# Side-chain requirements of a minibinder for a glycine cleavage system H protein

The starting design is a helical, 79-residue minibinder set against the strands and loops of the glycine cleavage system H protein from archaeon BMS3Bbin15.

Target sequence: MVTIKAGTKEDCIWEFPDEFYYHEKDHIWAKVEDNKVTFGLDAFGTWGAGGIKQMRTFPLGRTLKKNQAFGNIESGKYIGPMRAPVSGKIIEVNTDVVSNPSSVNQAPYENWIIVIEAGNLDEDLKGLPHGKEGIEKWMKAEIDDYASKDLLKCD

Starting design: SVYNDPDFKKAAKEVRELFKKYGGISEKELKSILTSLGIDVNDEDVKERISLLYELGIAPESAESIVKFIAQALEKKNQ

Co-folded model of the target and the binder:
């Protein structure tokens, strides 16, 4: 587990399982178990979205390319895609989470969204943030980017 | 905030009127509104985000989802 903190506010602290891989911009975590990969929204993406009111995904059997949207989330003033960190076919959708997406705000690493069956995993994982150093480097850049756009609100 | 922008307010009103009158907004109508706000509808990220609204059935169901999308697109343009 990697802990990332920004600014002086107590609630600007985020945890990241270091065994996961991450989509840099959409903050989708990928848990790899052989050729099956589970996707969810990470702690920073969840924090940035706020209370998630609506979530939609493509159905079982849809084949995704790396970086292709597999769904959409909507909160107060935010609406945006969830993009796949790795390619594969959707083999499971967590209908409990999709029907009650605020569950992601409560426990983002327990409330997974989809499972895919990957076909090009070794190649697709290259360059994704992973492990302590990879996550720290990625999140430092992400925090700097959000701060430069006055989006962080952590002081 | 873009929510105070007169051009955004006009766009938001147009979206809401289209929903009230026709029960939705077409992709062509949404692209026209975005173009009037100076947003490049031919940008690949913009095209993907628009397409997603229709592929997932969001666009026919909620005027406020479309208004929120326009606000975000305008905020990103202004950055």
């Amino acid at each position: 587990m990697v802990t990332i903190k920004a600014g002086t506010k107590e609630d600007c602290i985020w945890e990241f399982p270091d065994e996961f891989y991450y989509h840099e911009k959409d903050h989708i975590w990928a848990k790899v178990e052989d050729n099956k990969v589970t996707f969810g929204l990470d702690a920073f993406g969840t924090w940035g979205a706020g209370g998630i009111k609506q979530m939609r995904t493509f159905p079982l059997g849809r084949t995704l390319k790396k970086n292709q949207a597999f769904g959409n989330i909507e909160s107060g003033k935010y609406i945006g895609p969830m993009r796949a960190p790795v390619s594969g076919k959707i083999i499971e959708v967590n209908t409990d989470v999709v029907s009650n997406p605020s569950s992601v705000n409560q426990a983002p690493y327990e409330n997974w969204i989809i499972v895919i069956e990957a076909g090009n995993l070794d190649e697709d994982l290259k360059g994704l943030p992973h492990g302590k150093e990879g996550i720290e480097k990625w999140m430092k850049a992400e925090i700097d980017d959000y701060a430069s756009k006055d989006l962080l609100k952590c002081d | 905030s873009v929510y105070n922008d007169p051009d955004f307010k006009k766009a938001a009103k147009e979206v809401r009127e289209l929903f009230k009158k026709y029960g939705g907004i077409s992709e062509k109508e949404l692209k026209s509104i975005l173009t009037s706000l100076g947003i490049d509808v031919n940008d690949e990220d913009v095209k993907e985000r628009i397409s997603l609204l229709y592929e997932l059935g969001i666009a026919p169901e909620s005027a406020e989802s479309i208004v929120k999308f326009i606000a975000q697109a305008l905020e990103k343009k202004n950055q």

Binder helix 3 lays L52 and L56 on a patch around target F58 and N72, while its D45 and E48 pair with target R83. In the following loop, binder E61 forms a salt bridge with target R56. Helix 4 runs along target residues E74 to I79.

All structures and binding effects described here are computed predictions, not measurements. Each variant is made from the best design so far, called the parent, and compared with it.

## 1. V67I

Binder V67, in helix 4, has no stable contact with the target. The predicted effect of isoleucine is strongly negative. No reliable binding pose emerges, so contacts cannot explain the result; the extra methyl group may disturb the binder's own packing.

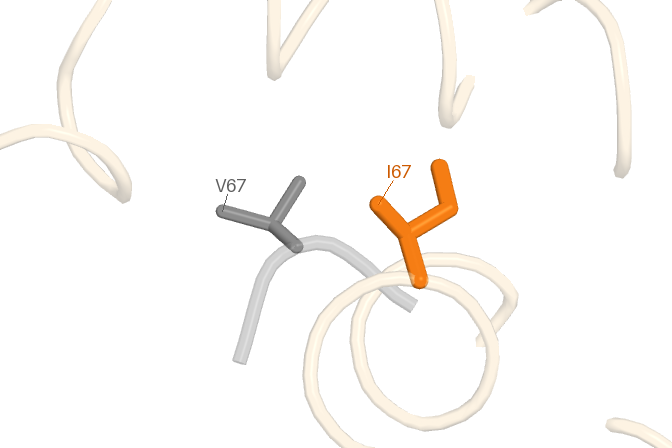
V67I, with no target residue near enough to draw; close-ups show old side chains in gray, new ones in orange and target residues in blue. These views use one predicted model apiece and draw its polar contacts as dashes; the text counts only contacts that most of the models share.

## 2. L56V + E61F

Binder L56 rests on target R56, F58, G71 and N72, and binder E61 pairs with that same arginine. The variant is far inferior by the score and cannot be placed with confidence. Shortening the leucine, removing the charge or both could be responsible.

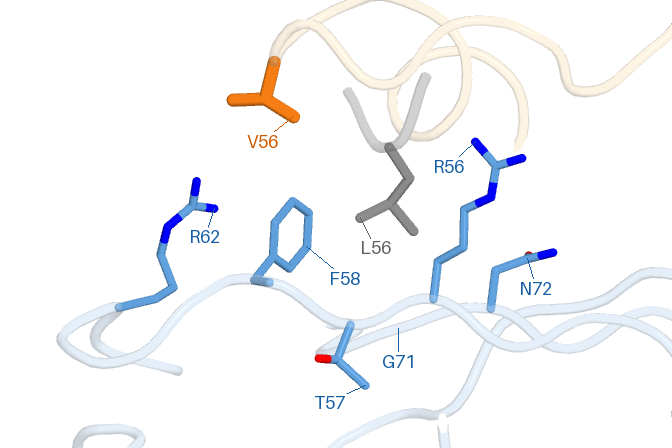
L56V overlaid on the parent's pose, near target R56, F58 and N72.

## 3. E48R

In helix 3, E48 forms a salt bridge with target R83. With arginine here, the binder is predicted to bind much more weakly. Its position becomes uncertain, plausibly because an attractive pair now consists of like charges.

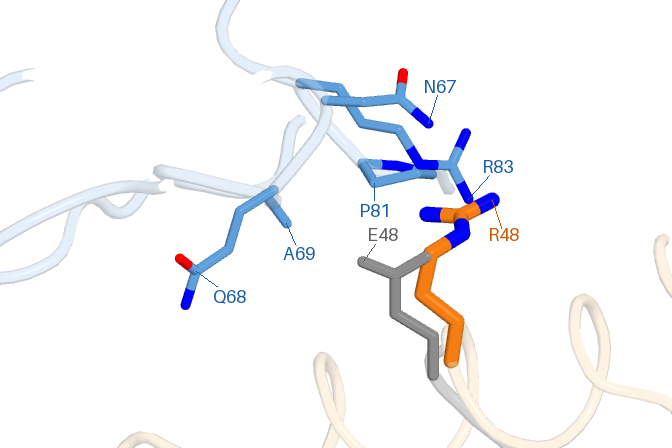
E48R overlaid on the parent's pose, near target A69, P81 and R83.

## 4. D45E + K68L

Binder D45 pairs with target R83. Binder K68 lies along the target's E74 to I79 stretch, forming a salt bridge with E74 and hydrogen bonds to the S75 and G76 backbone. The variant is superior by the score and becomes the parent.

Binder E45 only grazes target R83, while L68 gives up the polar bonds but stays against target E74, K77, Y78 and I79. Nonpolar packing may suit this stretch by sparing the cost of burying a charge, although neither substitution is tested alone.

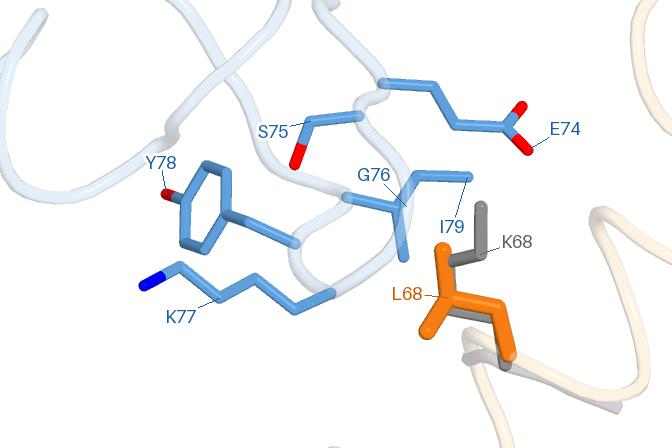
K68L beside target E74 through I79.

## 5. R49M + L56I

Binder R49 touches target P81, near the like charge of R83, and binder L56 covers the patch around target F58. The predicted effect is large and negative. M49 meets target I79 and G80, but I56 retains only target F58, and binder G57 loses its backbone hydrogen bond to target R56. Branching close to the backbone may fit position 56 poorly, as the valine variant also suggests.

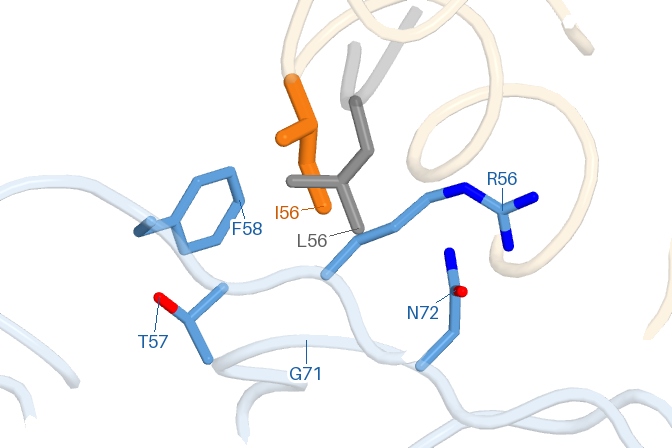
L56I among target R56, T57, F58, G71 and N72.

## 6. E61V + F69M

Binder E61 pairs with target R56, and F69 in helix 4 leans on target I79. This combination is far inferior by the score. V61 has no lasting contact, M69 only brushes target I79, and binder L52 leaves target F58. These losses seem to outweigh a new hydrogen bond from binder R49 to the target I79 backbone.

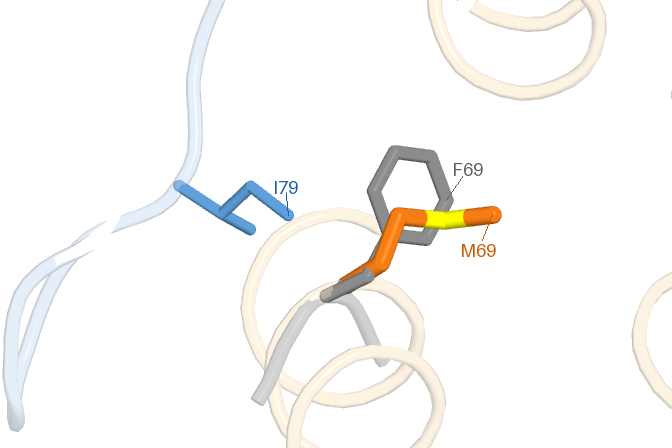
F69M next to target I79.

## 7. L52Q + E61R

Binder L52 nestles among target F58, A69, N72 and P81, while E61 offsets the charge of target R56. Predicted binding is much weaker, and no dependable pose is found. A polar amide on a largely nonpolar patch and an arginine facing another arginine are both plausible causes.

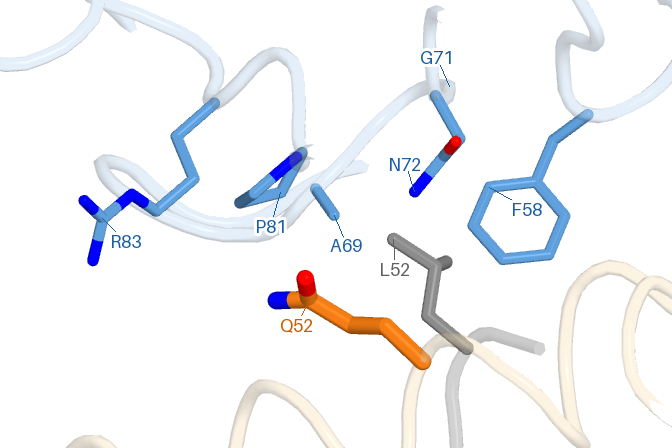
L52Q with target F58, A69, N72 and P81.

## 8. E45Q + E61Y

Binder E45 lightly touches target R83, and E61 holds its salt bridge to target R56. The predicted effect is negative. Q45 makes no steady contact, and Y61 lies against target R56, while binder I58 and L68 each lose some packing. An aromatic ring may be an incomplete substitute for the charge pair.

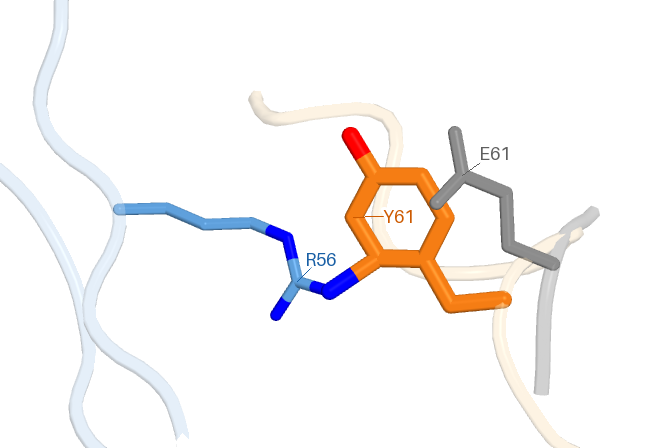
E61Y beside target R56.

## 9. R49Q + A73L

Binder R49 sits on target P81 close to the positive R83, whereas A73 in helix 4 has no steady target contact. The variant is predicted to bind more tightly and is carried forward. Q49 keeps the contact with target P81 without the like charge, and L73 remains off the interface. Relief of repulsion is a likely reason, though leucine could also help within the binder.

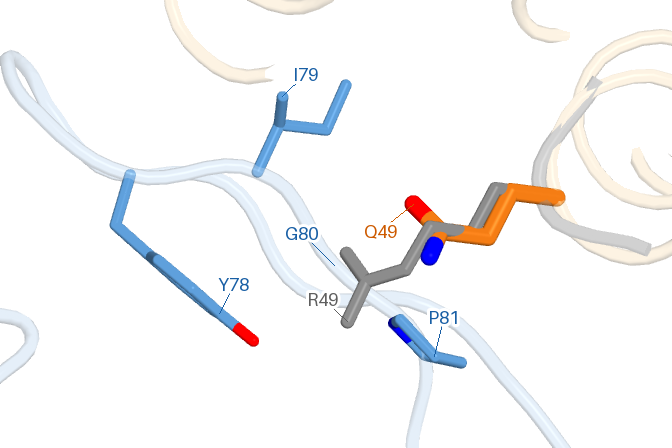
R49Q near target Y78, I79, G80 and P81.

## 10. E45R + E48Q

In the new parent, E45 skims target K25 and R83, and E48 has no stable partner. By the score, the variant is far inferior. R45 brings a positive charge near target R83, Q48 stays unengaged, and binder L56 loses its backbone hydrogen bond to target R56. Acidic side chains probably complement this basic region even without persistent salt bridges.

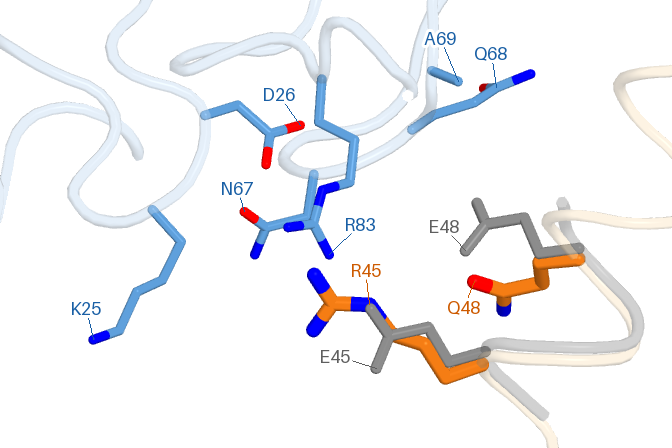
E45R + E48Q near target K25, D26 and R83.

## 11. G57N + S65G

The backbone of binder G57 hydrogen-bonds to target R56, and binder S65 to target E74. A strongly negative effect is predicted. Both bonds disappear, with G65 only skirting target E74 and I79. The loop may need glycine's backbone freedom, whereas the same flexibility could weaken helix 4.

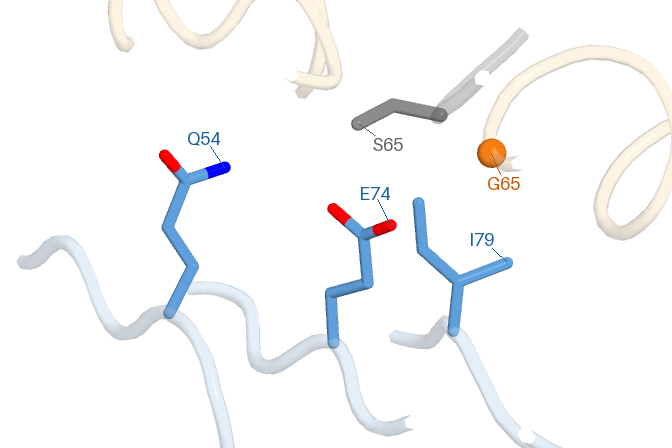
S65G with target Q54, E74 and I79.

## 12. E45D + Q72Y

Binder E45 lies at the edge of target K25 and R83. Binder Q72 rests on target Y78 and I79 and hydrogen-bonds to the latter's backbone. The variant is predicted to bind more weakly. D45 regains the salt bridge with target R83, but Y72 touches only target Y78, suggesting that the lost backbone bond may matter more.

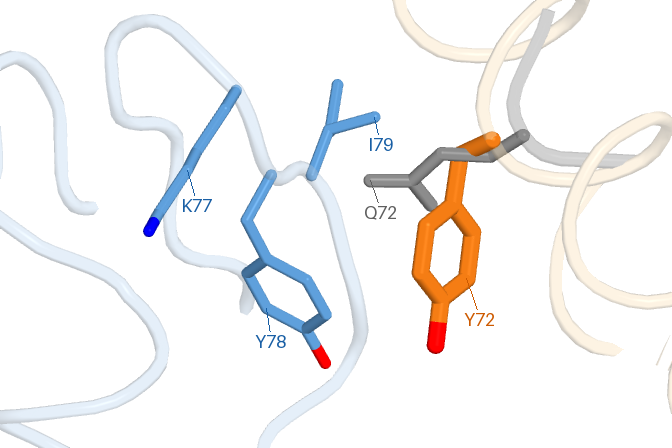
Q72Y beside target K77, Y78 and I79.

## 13. D7E

D7 belongs to binder helix 1 and makes no sustained target contact. Glutamate here is inferior by the score. It too stays clear of the target, yet binder Q49 leaves target P81 and binder L56 loses its backbone hydrogen bond. The contacts do not reveal how this distant effect arises.

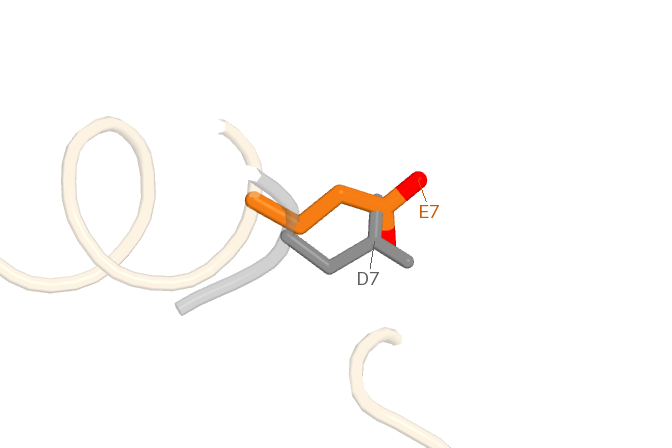
D7E, with no target residue close enough to show.

## 14. L56Y + S65T

Binder L56 fits against target R56, T57, F58, G71 and N72, and binder S65 bonds to target E74. The pair is predicted to bind far more weakly, with no trustworthy pose. Tyrosine may be too bulky for the leucine's site, although the branched threonine could also disturb helix 4.

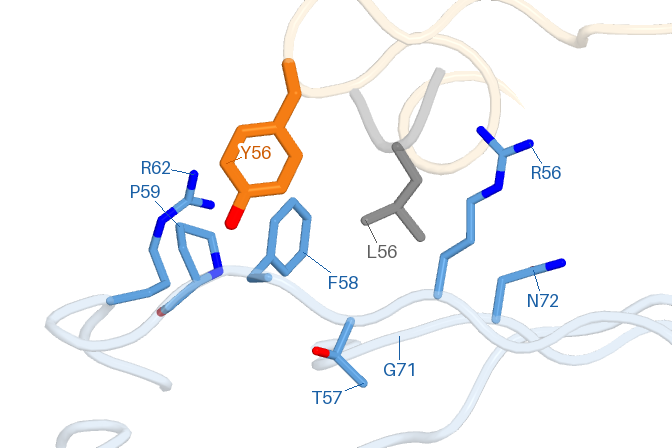
L56Y overlaid on the parent's pose, near target R56, F58 and N72.

## 15. G57V + E61D

Both binder loop residues engage target R56, G57 through its backbone and E61 through its charge. The predicted effect is sharply negative. D61 preserves the salt bridge, but neither V57 nor binder L56 makes a backbone bond to the arginine. Charge alone appears insufficient, and the loop's shape may again depend on glycine.

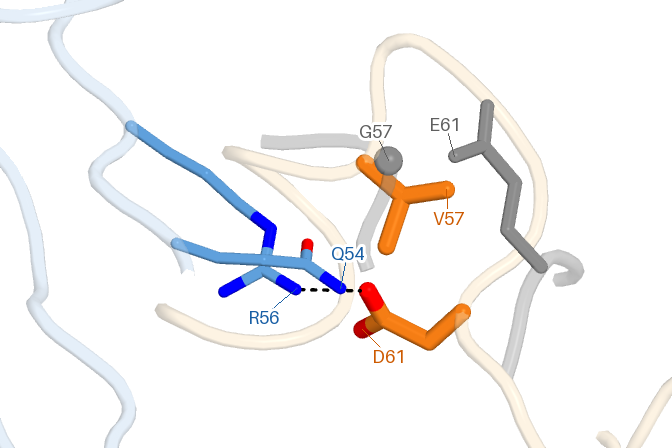
G57V + E61D with target Q54 and R56.

## 16. P60K

P60 lies in the same binder loop, without a steady target contact. Lysine is superior by the score, and this variant becomes the parent.

K60 has no steady contact either, but the interface shifts. Binder E48 pairs with target R83 again, and binder Q49 trades target P81 for G80 and a hydrogen bond to N72. Binder Q72 loses its packing against target I79. Removing proline's backbone constraint may let helix 3 settle more favorably.

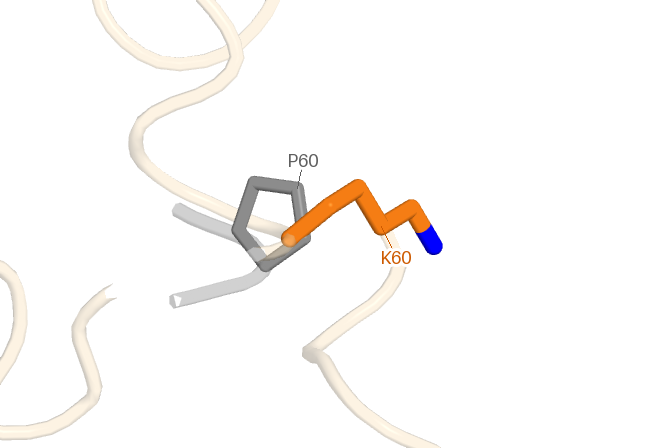
P60K, with no target residue within drawing range.

## 17. E45I + L68D

Binder E45 now forms a salt bridge with target K25, and L68 lies on target E74, K77 and I79. The variant is far inferior by the score. I45 loses the bridge, and D68 only brushes target G76 and I79. A short, acidic side chain probably packs poorly here and may be repelled by target E74.

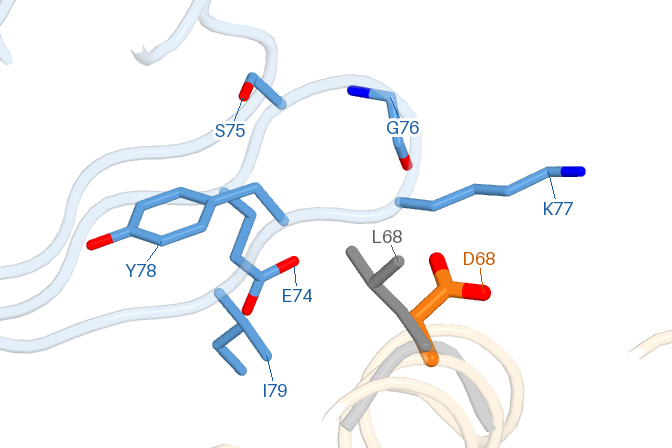
L68D alongside target E74 through I79.

## 18. E61T + F69L

Binder E61 pairs with target R56, while F69 now makes only marginal contact with target I79. Weaker binding is predicted. T61 hydrogen-bonds to target R56 and L69 packs against target I79, but binder E45 and Q49 lose their partners. A neutral hydrogen bond may not replace the salt bridge.

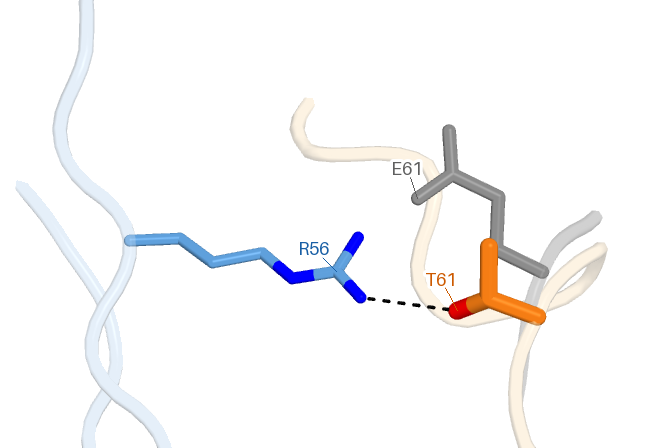
E61T next to target R56.

## 19. E45H

The parent's E45 forms a salt bridge with target K25. Histidine has a negative predicted effect. H45 merely grazes target R83, and binder Q49 loses target N72 and G80, although binder E55 gains a salt bridge with target R62. This single substitution gives the clearest support for an acid at position 45.

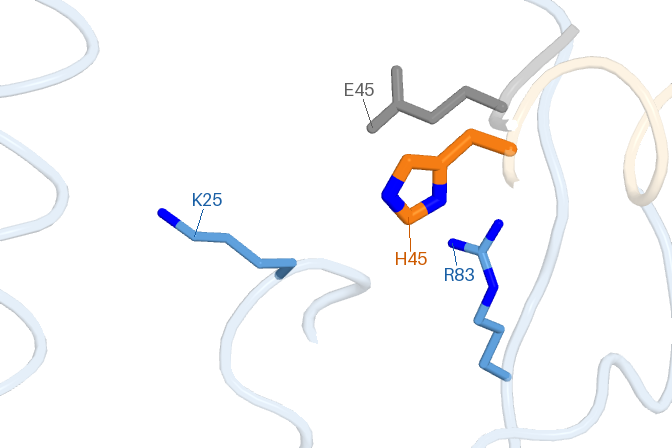
E45H with target K25 and R83.

## The final design and what the target favors

The best design is variant 16, which carries D45E + R49Q + P60K + K68L + A73L and is predicted to bind much more tightly than the start, with a confidently modelled interface.

Final design: SVYNDPDFKKAAKEVRELFKKYGGISEKELKSILTSLGIDVNDEEVKEQISLLYELGIAKESAESIVLFIAQLLEKKNQ

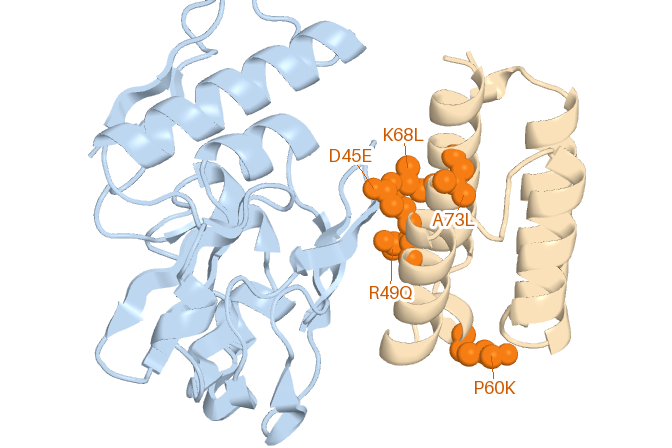
The final complex, with the target in pale blue, the binder in pale orange and side chains that differ from the start as orange spheres.

The predictions favor a nonpolar center, with binder L52 and L56 on the patch around target F58 and N72. Near target K25 and R83, they favor glutamates at binder positions 45 and 48 and a neutral glutamine at 49. Target R56 is best met by binder E61 and the backbone of binder L56, with glycine at 57 and lysine in place of proline at 60. Along helix 4, the preferred set is S65 bonding to target E74, a nonpolar L68 against the target loop, and Q72 bonding to the target I79 backbone.

The predictions disfavor positive charge near target R83, beta-branched or bulky residues at binder position 56, larger residues at 57, loss of the acid at 61, and polar replacements for L52 or L68. Most of these preferences are inferred from paired substitutions and remain tentative for individual positions. Even conservative changes away from the interface, such as V67I and D7E, can weaken predicted binding.